# Refining a minibinder against replication initiator protein A

The target is replication initiator protein A from Bacillota, or possibly one domain of it.

Target sequence: MRNLEKEQRLGRNGIENLCIKPTFNYYTGEEQFTFFKLPKCLIDDACFLGLSIDAKLLYVIFLDRVLLSIKNGWVDENGRVFIYYSVINICEILNCGTQKACKLLDELETFGALERRRQGLGKPNKLYLKKVF

Starting 93-residue minibinder: EIVESKRALDGARAVLRKLRPLLKKLDEIGVVVRDLYLGVDEYEEDGEEEALIFLHVHVESIDDEETEKRKEEILRKFAEEQGIIIFVKILPN

Folding the sequences together gives this model.
């Protein structure tokens, strides 16, 4: 009973009118939260039903990294934005093993949402995220 | 890097699994969605890392004020039933 009440309050702490009565907190745009752009088509377009939930999540995380790559000037000779992500980093981010991380990369690439470009021995691959709409 | 906890990641997975029924509901009640954002609020309580996952929905206003308010109320109730914490922003134009 105590844990249930605590869990309910933790799950709603700081988030407004759905969880806490009668005090309401508005979202003002001044918050320092992390936001990931979530393309609507990734969720509701039938062609994306074939992507696993973890593949969709990985796409969304990569999309966030595209913004960082733009800021860092990581653009190739053709003006295409690329990112770097190691399999180990994917494993940590998705809390998964190496085999699953590789499978998710293959899933995104087979779907056409990602292109991997090898850079030769000892260099990390460039990952090109595709616009899916 | 912005998502650091495994709890935040598991929460994000849970929300993603629930989004298709939510978007179907929005379409049924005539809510026009322009943008979606997945928000993550990571914090500590009692020395343990915690995370709240919430959905930001940016919508277009296409009906009168009373109708749009009723649509928002239906959406908020449905999101609550699904266990999704939601913020709705009505865009101008």
């Amino acid at each position: 009973m105590r844990n249930l009440e605590k869990e309910q309050r933790l799950g709603r702490n700081g988030i407004e009118n759905l969880c806490i009565k009668p005090t309401f907190n508005y979202y003002t745009g001044e918050e320092q939260f992390t936001f990931f752009k979530l393309p609507k088509c990734l969720i509701d377009d039938a062609c994306f039903l074939g992507l696993s939930i973890d593949a969709k999540l990985l796409y969304v995380i990569f999309l966030d990294r595209v913004l960082l790559s733009i800021k860092n000037g990581w653009v190739d000779e053709n003006g295409r934005v690329f990112i770097y992500y190691s399999v180990i980093n994917i494993c940590e981010i998705l809390n998964c093993g190496t085999q699953k991380a590789c499978k998710l990369l293959d899933e995104l690439e087979t779907f056409g949402a990602l292109e991997r470009r090898r850079q030769g021995l000892g260099k990390p691959n460039k990952l090109y995220l595709k616009k899916v709409f | 890097e912005i998502v650091e906890s495994k709890r935040a990641l598991d929460g994000a997975r849970a929300v993603l699994r629930k989004l298709r029924p939510l978007l179907k509901k929005l379409d049924e009640i005539g809510v026009v969605v322009r943008d979606l954002y997945l928000g993550v609020d990571e914090y500590e309580e009692d020395g343990e890392e915690e995370a709240l996952i919430f959905l930001h929905v940016h919508v277009e206003s296409i009906d009168d004020e009373e109708t749009e308010k009723r649509k928002e109320e239906i959406l908020r109730k449905f999101a609550e039933e699904q266990g999704i914490i939601i913020f709705v922003k009505i865009l101008p134009n």

The binder's first strand pairs with a target strand through backbone hydrogen bonds, joining L36, L38 and V40 to target L38, F36 and T34, respectively. Its first helix rests against target I43, I53, L57 and L94, while its second strand covers target F33 and F35.

All structures and binding effects here are a model's predictions, presumably reasonable but not measured. Each candidate is made from and compared with the reference, the best design so far. Residues belong to the binder unless marked as the target's.

## 1. K6N/L9T/V40E

The combination K6N/L9T/V40E is computed to be strongly unfavorable, and it yields no reliable pose. In the reference, helix residue K6 grazes target N95, L9 lies against target L57 and L94, and strand residue V40 meets target F36. Polar replacements probably suit these hydrophobic contacts poorly, though their effects cannot be separated.

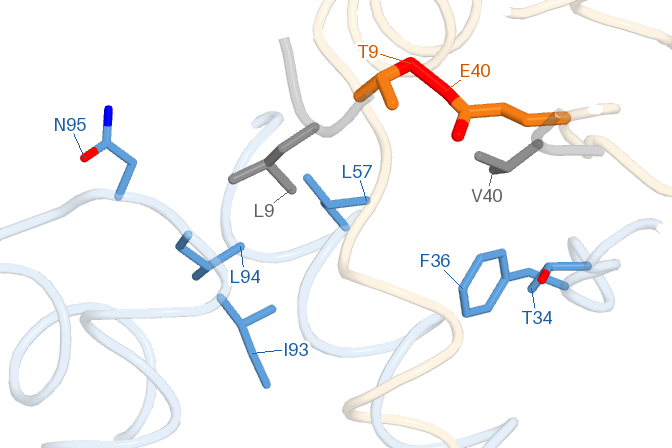
V40E and L9T laid onto the reference pose near target F36, L57 and L94, with old side chains gray, new ones orange and target residues blue. Throughout, dashed lines are the polar contacts of just the one model drawn; the text goes by what most predictions agree on, which may be fewer bonds.

## 2. E1R/K6Y/L9P

With E1R/K6Y/L9P, predicted binding is greatly reduced, and the binder again cannot be placed with confidence. E1R reverses a charge that pairs with target R65, and K6Y adds bulk near target N95. L9P removes the leucine touching target L57 and L94 and may distort the first helix. The starting design remains the reference.

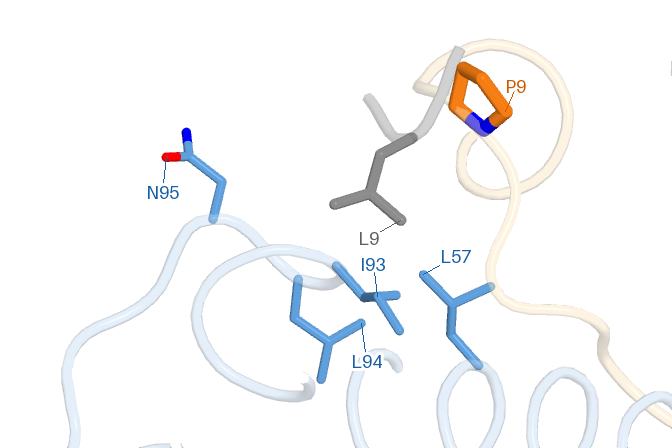
L9P laid onto the reference pose beside target L57, I93, L94 and N95.

## 3. L36M/D41S

L36M/D41S, in the first strand, is superior by the score and becomes the reference. M36 keeps leucine's backbone bond to target L38 and its packing against target L38 and K40. S41 touches target F33, as the aspartate does. The pose shifts, bringing Y37 against target F36. Removing a charge beside an aromatic ring may help, but neither replacement is tested alone.

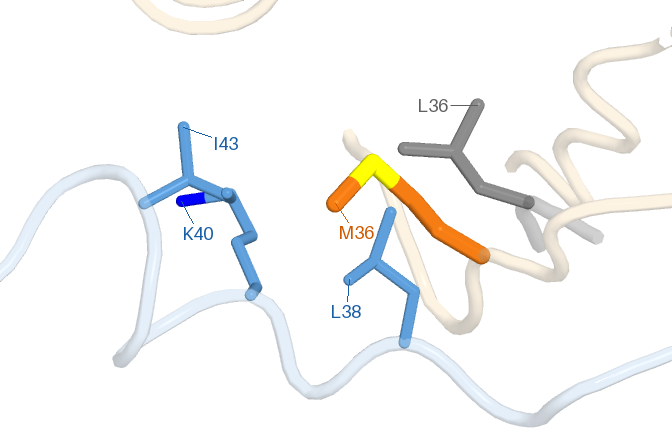
L36M with target L38, K40 and I43.

## 4. G47L/E50P

Predicted binding is essentially unchanged by G47L/E50P, so the reference stays. Neither loop position 47 nor second-strand position 50 holds a lasting contact with the target, before or after. The binder moves and K6 settles against target N95, with no evident benefit.

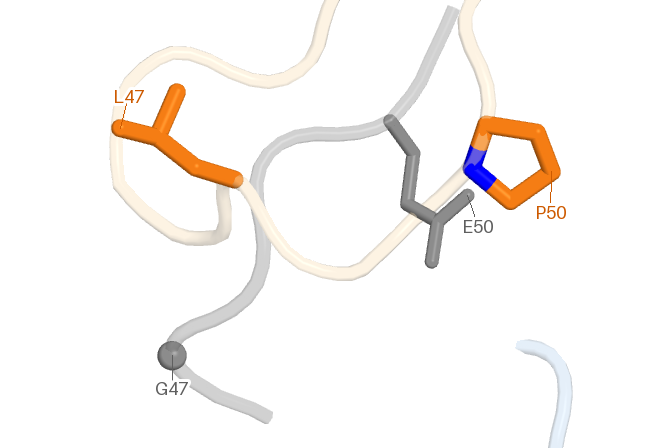
G47L and E50P, with the old binder laid onto the new pose and no target residue near enough to draw.

## 5. R7A/R20G/F54W

The candidate R7A/R20G/F54W is far inferior by the score. In the reference helix, R20 hydrogen-bonds to the backbone of target I43 and D44 and leans on target L49. Glycine only brushes target I43, and L16 loses target I53 as the pose changes. Position 7 stays out of contact, while W54 in the second strand gains packing against target F33 and F35. The lost arginine contacts, a more flexible helix or the bulky tryptophan could each contribute.

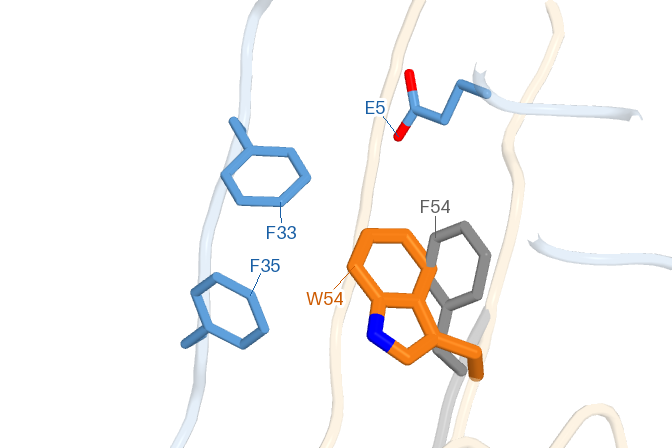
F54W near target F33 and F35, with the old binder laid onto the new pose.

## 6. E1D/F54A

E1D/F54A is computed to be favorable, and both replacements carry forward. At the N-terminus, a backbone hydrogen bond to target D64 gives way to a glancing contact with target F36. A54, like the phenylalanine before it, hardly reaches target F33. The binder repositions and L52 meets target Y27. A smaller residue at 54 may let the sheet settle better, although the contacts offer no clear explanation.

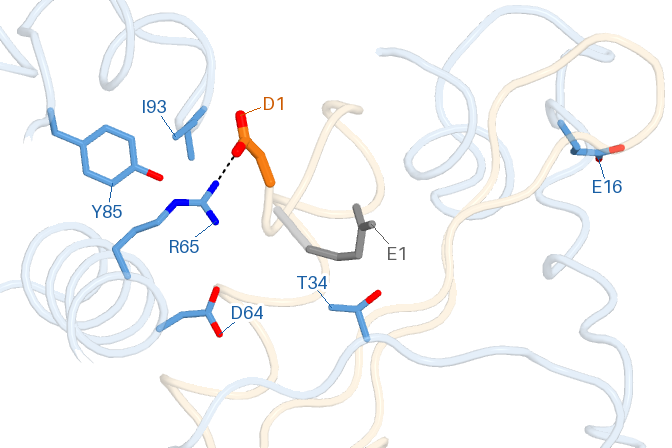
E1D with nearby target residues, including T34, D64 and R65.

## 7. L38P/L52N

Predicted binding is sharply reduced by L38P/L52N, and no dependable pose emerges. Binder L38 ordinarily shares a backbone hydrogen bond with target F36. Proline lacks an amide hydrogen and fits strands poorly, so it plausibly breaks this pairing. L52N also puts a polar group where leucine lies against target Y27 and F33.

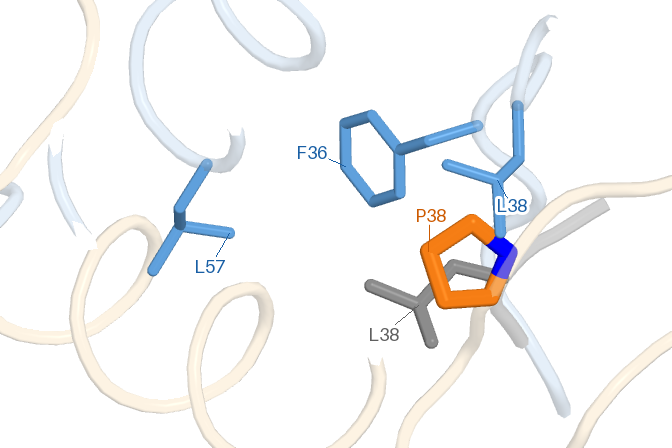
Binder L38P laid onto the reference pose beside target F36, L38 and L57.

## 8. D35K

The single replacement D35K is inferior by the score and is set aside. D35, in the first strand, forms a salt bridge with target K37, whereas lysine finds no stable partner. Elsewhere, R20 gains a hydrogen bond to the backbone of target I43, and L19 loses target L38. Exchanging an attractive charge pair for like charges is the likeliest cause.

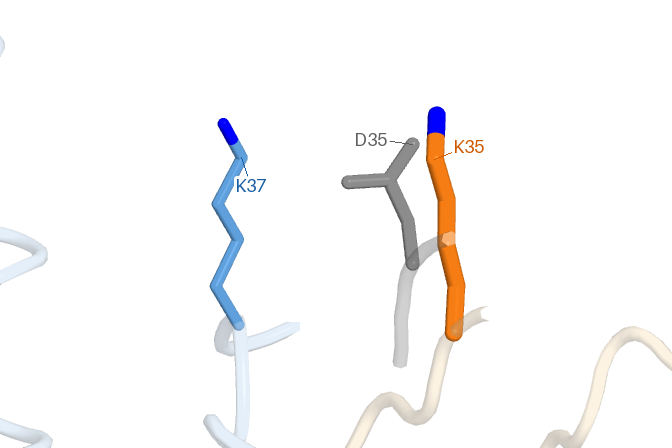
D35K and target K37.

## 9. H56E

With H56E, predicted binding is greatly improved, making this the new reference. Both histidine and glutamate rest against target F35 from the second strand. The differences lie elsewhere: F87 gains contact with target F35, while L19 loses target L38 and L52 loses target Y27. Replacing the histidine ring may make room for F87, but the contacts do not fully explain so large an effect.

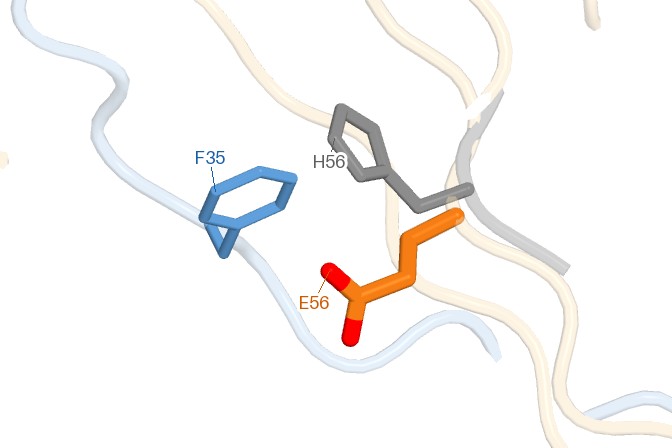
H56E beside target F35, with the old binder laid onto the new pose.

## 10. D1I/V40R

D1I/V40R is computed to be highly unfavorable. Position 1 merely trades a faint contact with target R65 for one with target T34. R40 retains the backbone bond to target T34 but loses valine's packing against target F36, and F87 leaves target F35 as the binder shifts. A long, charged side chain probably fits badly here, consistent with the candidate containing V40E, though neither replacement is isolated.

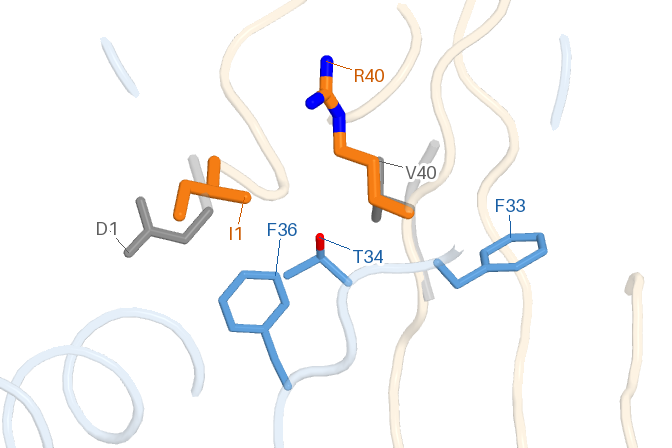
V40R and D1I near target F33, T34 and F36, with the old binder laid onto the new pose.

## 11. E4F/A12M/M36L

E4F/A12M/M36L is superior by the score and takes over as the reference. In the N-terminal loop, E4 has no steady partner, but F4 reaches target F36, I61 and I93. In the helix, M12 packs against target L57, which alanine only skims. Restoring L36 preserves that position's contacts. Elsewhere, A54 gains target F35 and V40 loses target F36. Fuller hydrophobic coverage by F4 and M12 is a reasonable explanation, but the result belongs to the set.

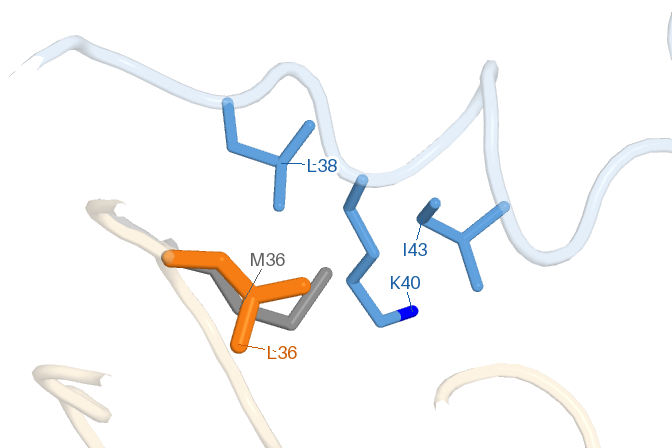
M36L with target L38, K40 and I43.

## 12. V33R

Predicted binding is reduced by V33R. This loop position gives up packing against target K40 and forms a salt bridge with target D44. As the pose adjusts, new contacts appear, including L36 with target I43, but I2, F4 and L16 lose target F36, I61 and L38, respectively. The salt bridge apparently does not repay the disturbed packing.

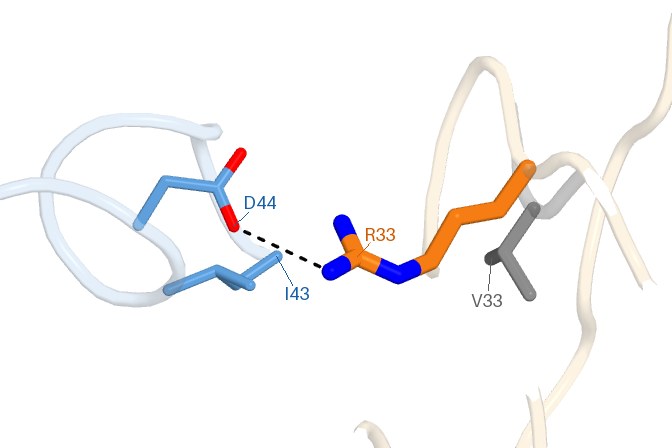
V33R near target I43 and D44, with the old binder laid onto the new pose.

## 13. R13L

R13L, in the first helix, is computed to be about neutral and is not retained. Arginine touches target I53 and forms a salt bridge with target D54, whereas leucine lies against target I53, D54 and L57. The added packing may offset the lost charge pair.

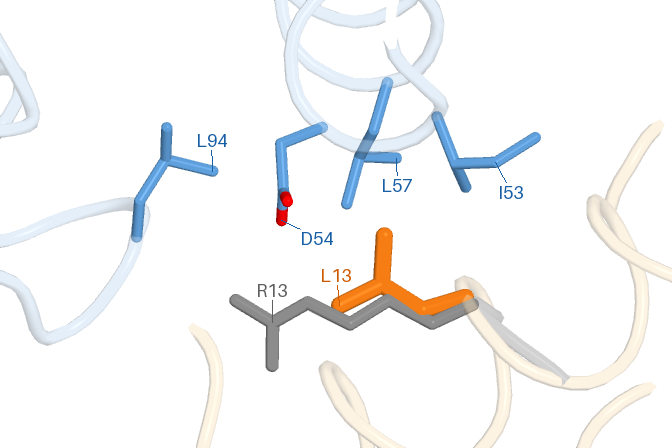
R13L among target I53, D54, L57 and L94.

## 14. L52T

L52T leaves predicted binding about unchanged, and the reference keeps its leucine. Either side chain contacts target F33 from the second strand, suggesting that the smaller threonine offers enough nonpolar surface for this ring.

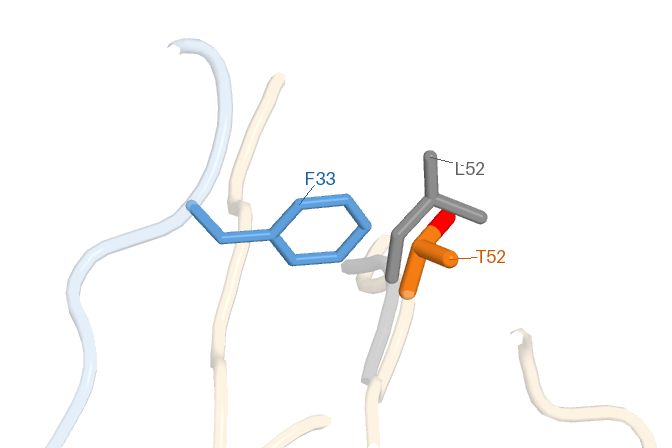
L52T beside target F33.

## 15. Y37F/L52V

By the score, Y37F/L52V is roughly level with the reference and is not adopted. F37 keeps the first-strand contacts with target F35, F36 and K37, so the tyrosine hydroxyl seems dispensable. V52 still meets target F33. In the shifted pose, I2 gains target I93 and E56 moves away from the like-charged target E30, perhaps balancing the contacts S41 loses with target Q32 and F87 with target G29.

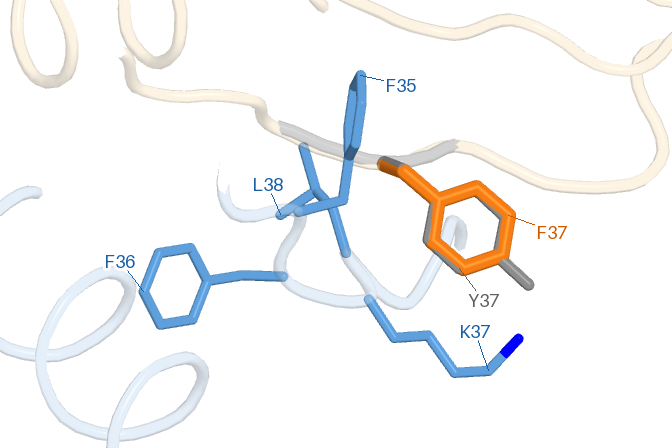
Y37F near target F35, F36 and K37, with the old binder laid onto the new pose.

## 16. L9S/L36Q

The pair L9S/L36Q is far inferior by the score. S9 exchanges leucine's packing against target L94 and N95 for a hydrogen bond to the backbone of target I93. Q36 keeps the old strand contacts and adds a bond to the backbone of target L38. The binder shifts, gaining N-terminal contacts with target N89 and E92, while F4, L23 and V33 lose target I61, D44 and K40, respectively. The new hydrogen bonds probably cannot make up for burying polar groups in place of leucines.

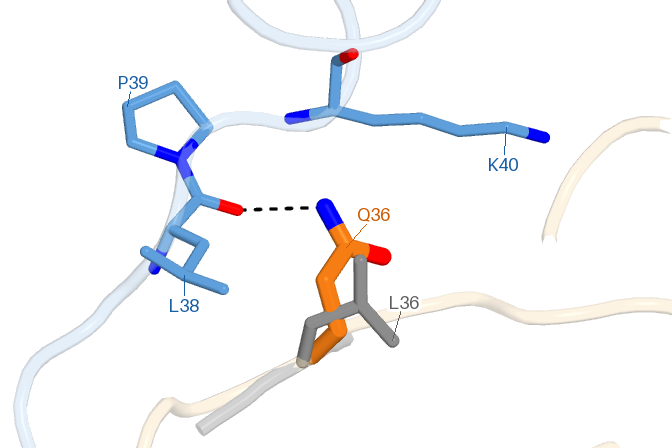
L36Q near target L38, P39 and K40, with the old binder laid onto the new pose.

## What the target wants from a binder

The best design is candidate 11, which carries E1D/E4F/A12M/D41S/F54A/H56E. Its modelled interface is confident, and its predicted binding is greatly improved over the start.

Final sequence: DIVFSKRALDGMRAVLRKLRPLLKKLDEIGVVVRDLYLGVSEYEEDGEEEALIALEVHVESIDDEETEKRKEEILRKFAEEQGIIIFVKILPN

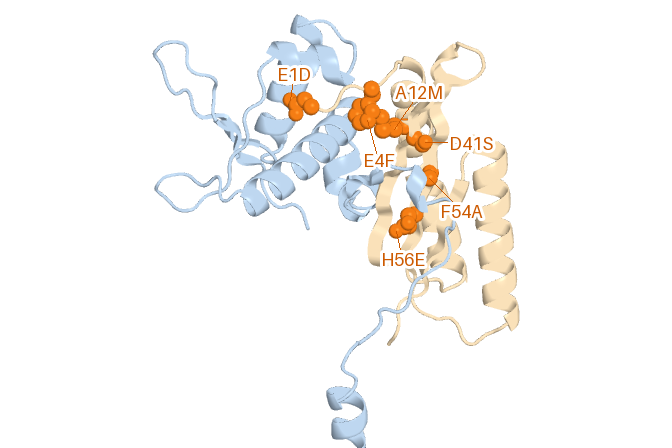
The final complex, with the target pale blue, the binder pale orange and side chains that differ from the start as orange spheres.

The predictions favor intact strand pairing through L36, L38 and V40, with leucine or methionine at 36 and an acidic residue at 35 facing target K37. They also favor hydrophobic side chains on the target's helical surface, supplied by F4, L9, M12 and L16, with R20 reaching target I43 and L49. Over target F33 and F35, the preferred arrangement has small residues at 41 and 54, glutamate at 56 and the ring of F87. Of the retained replacements, only H56E is tested alone.

Positions 13, 37 and 52 tolerate substitutes that maintain packing. The predictions disfavor lysine at 35 and arginine at 33, along with combinations that put proline at 9 or 38, glycine at 20, or polar or charged side chains at 9, 36 or 40. On this surface, they generally favor preserving hydrophobic packing over adding a hydrogen bond or salt bridge at its expense.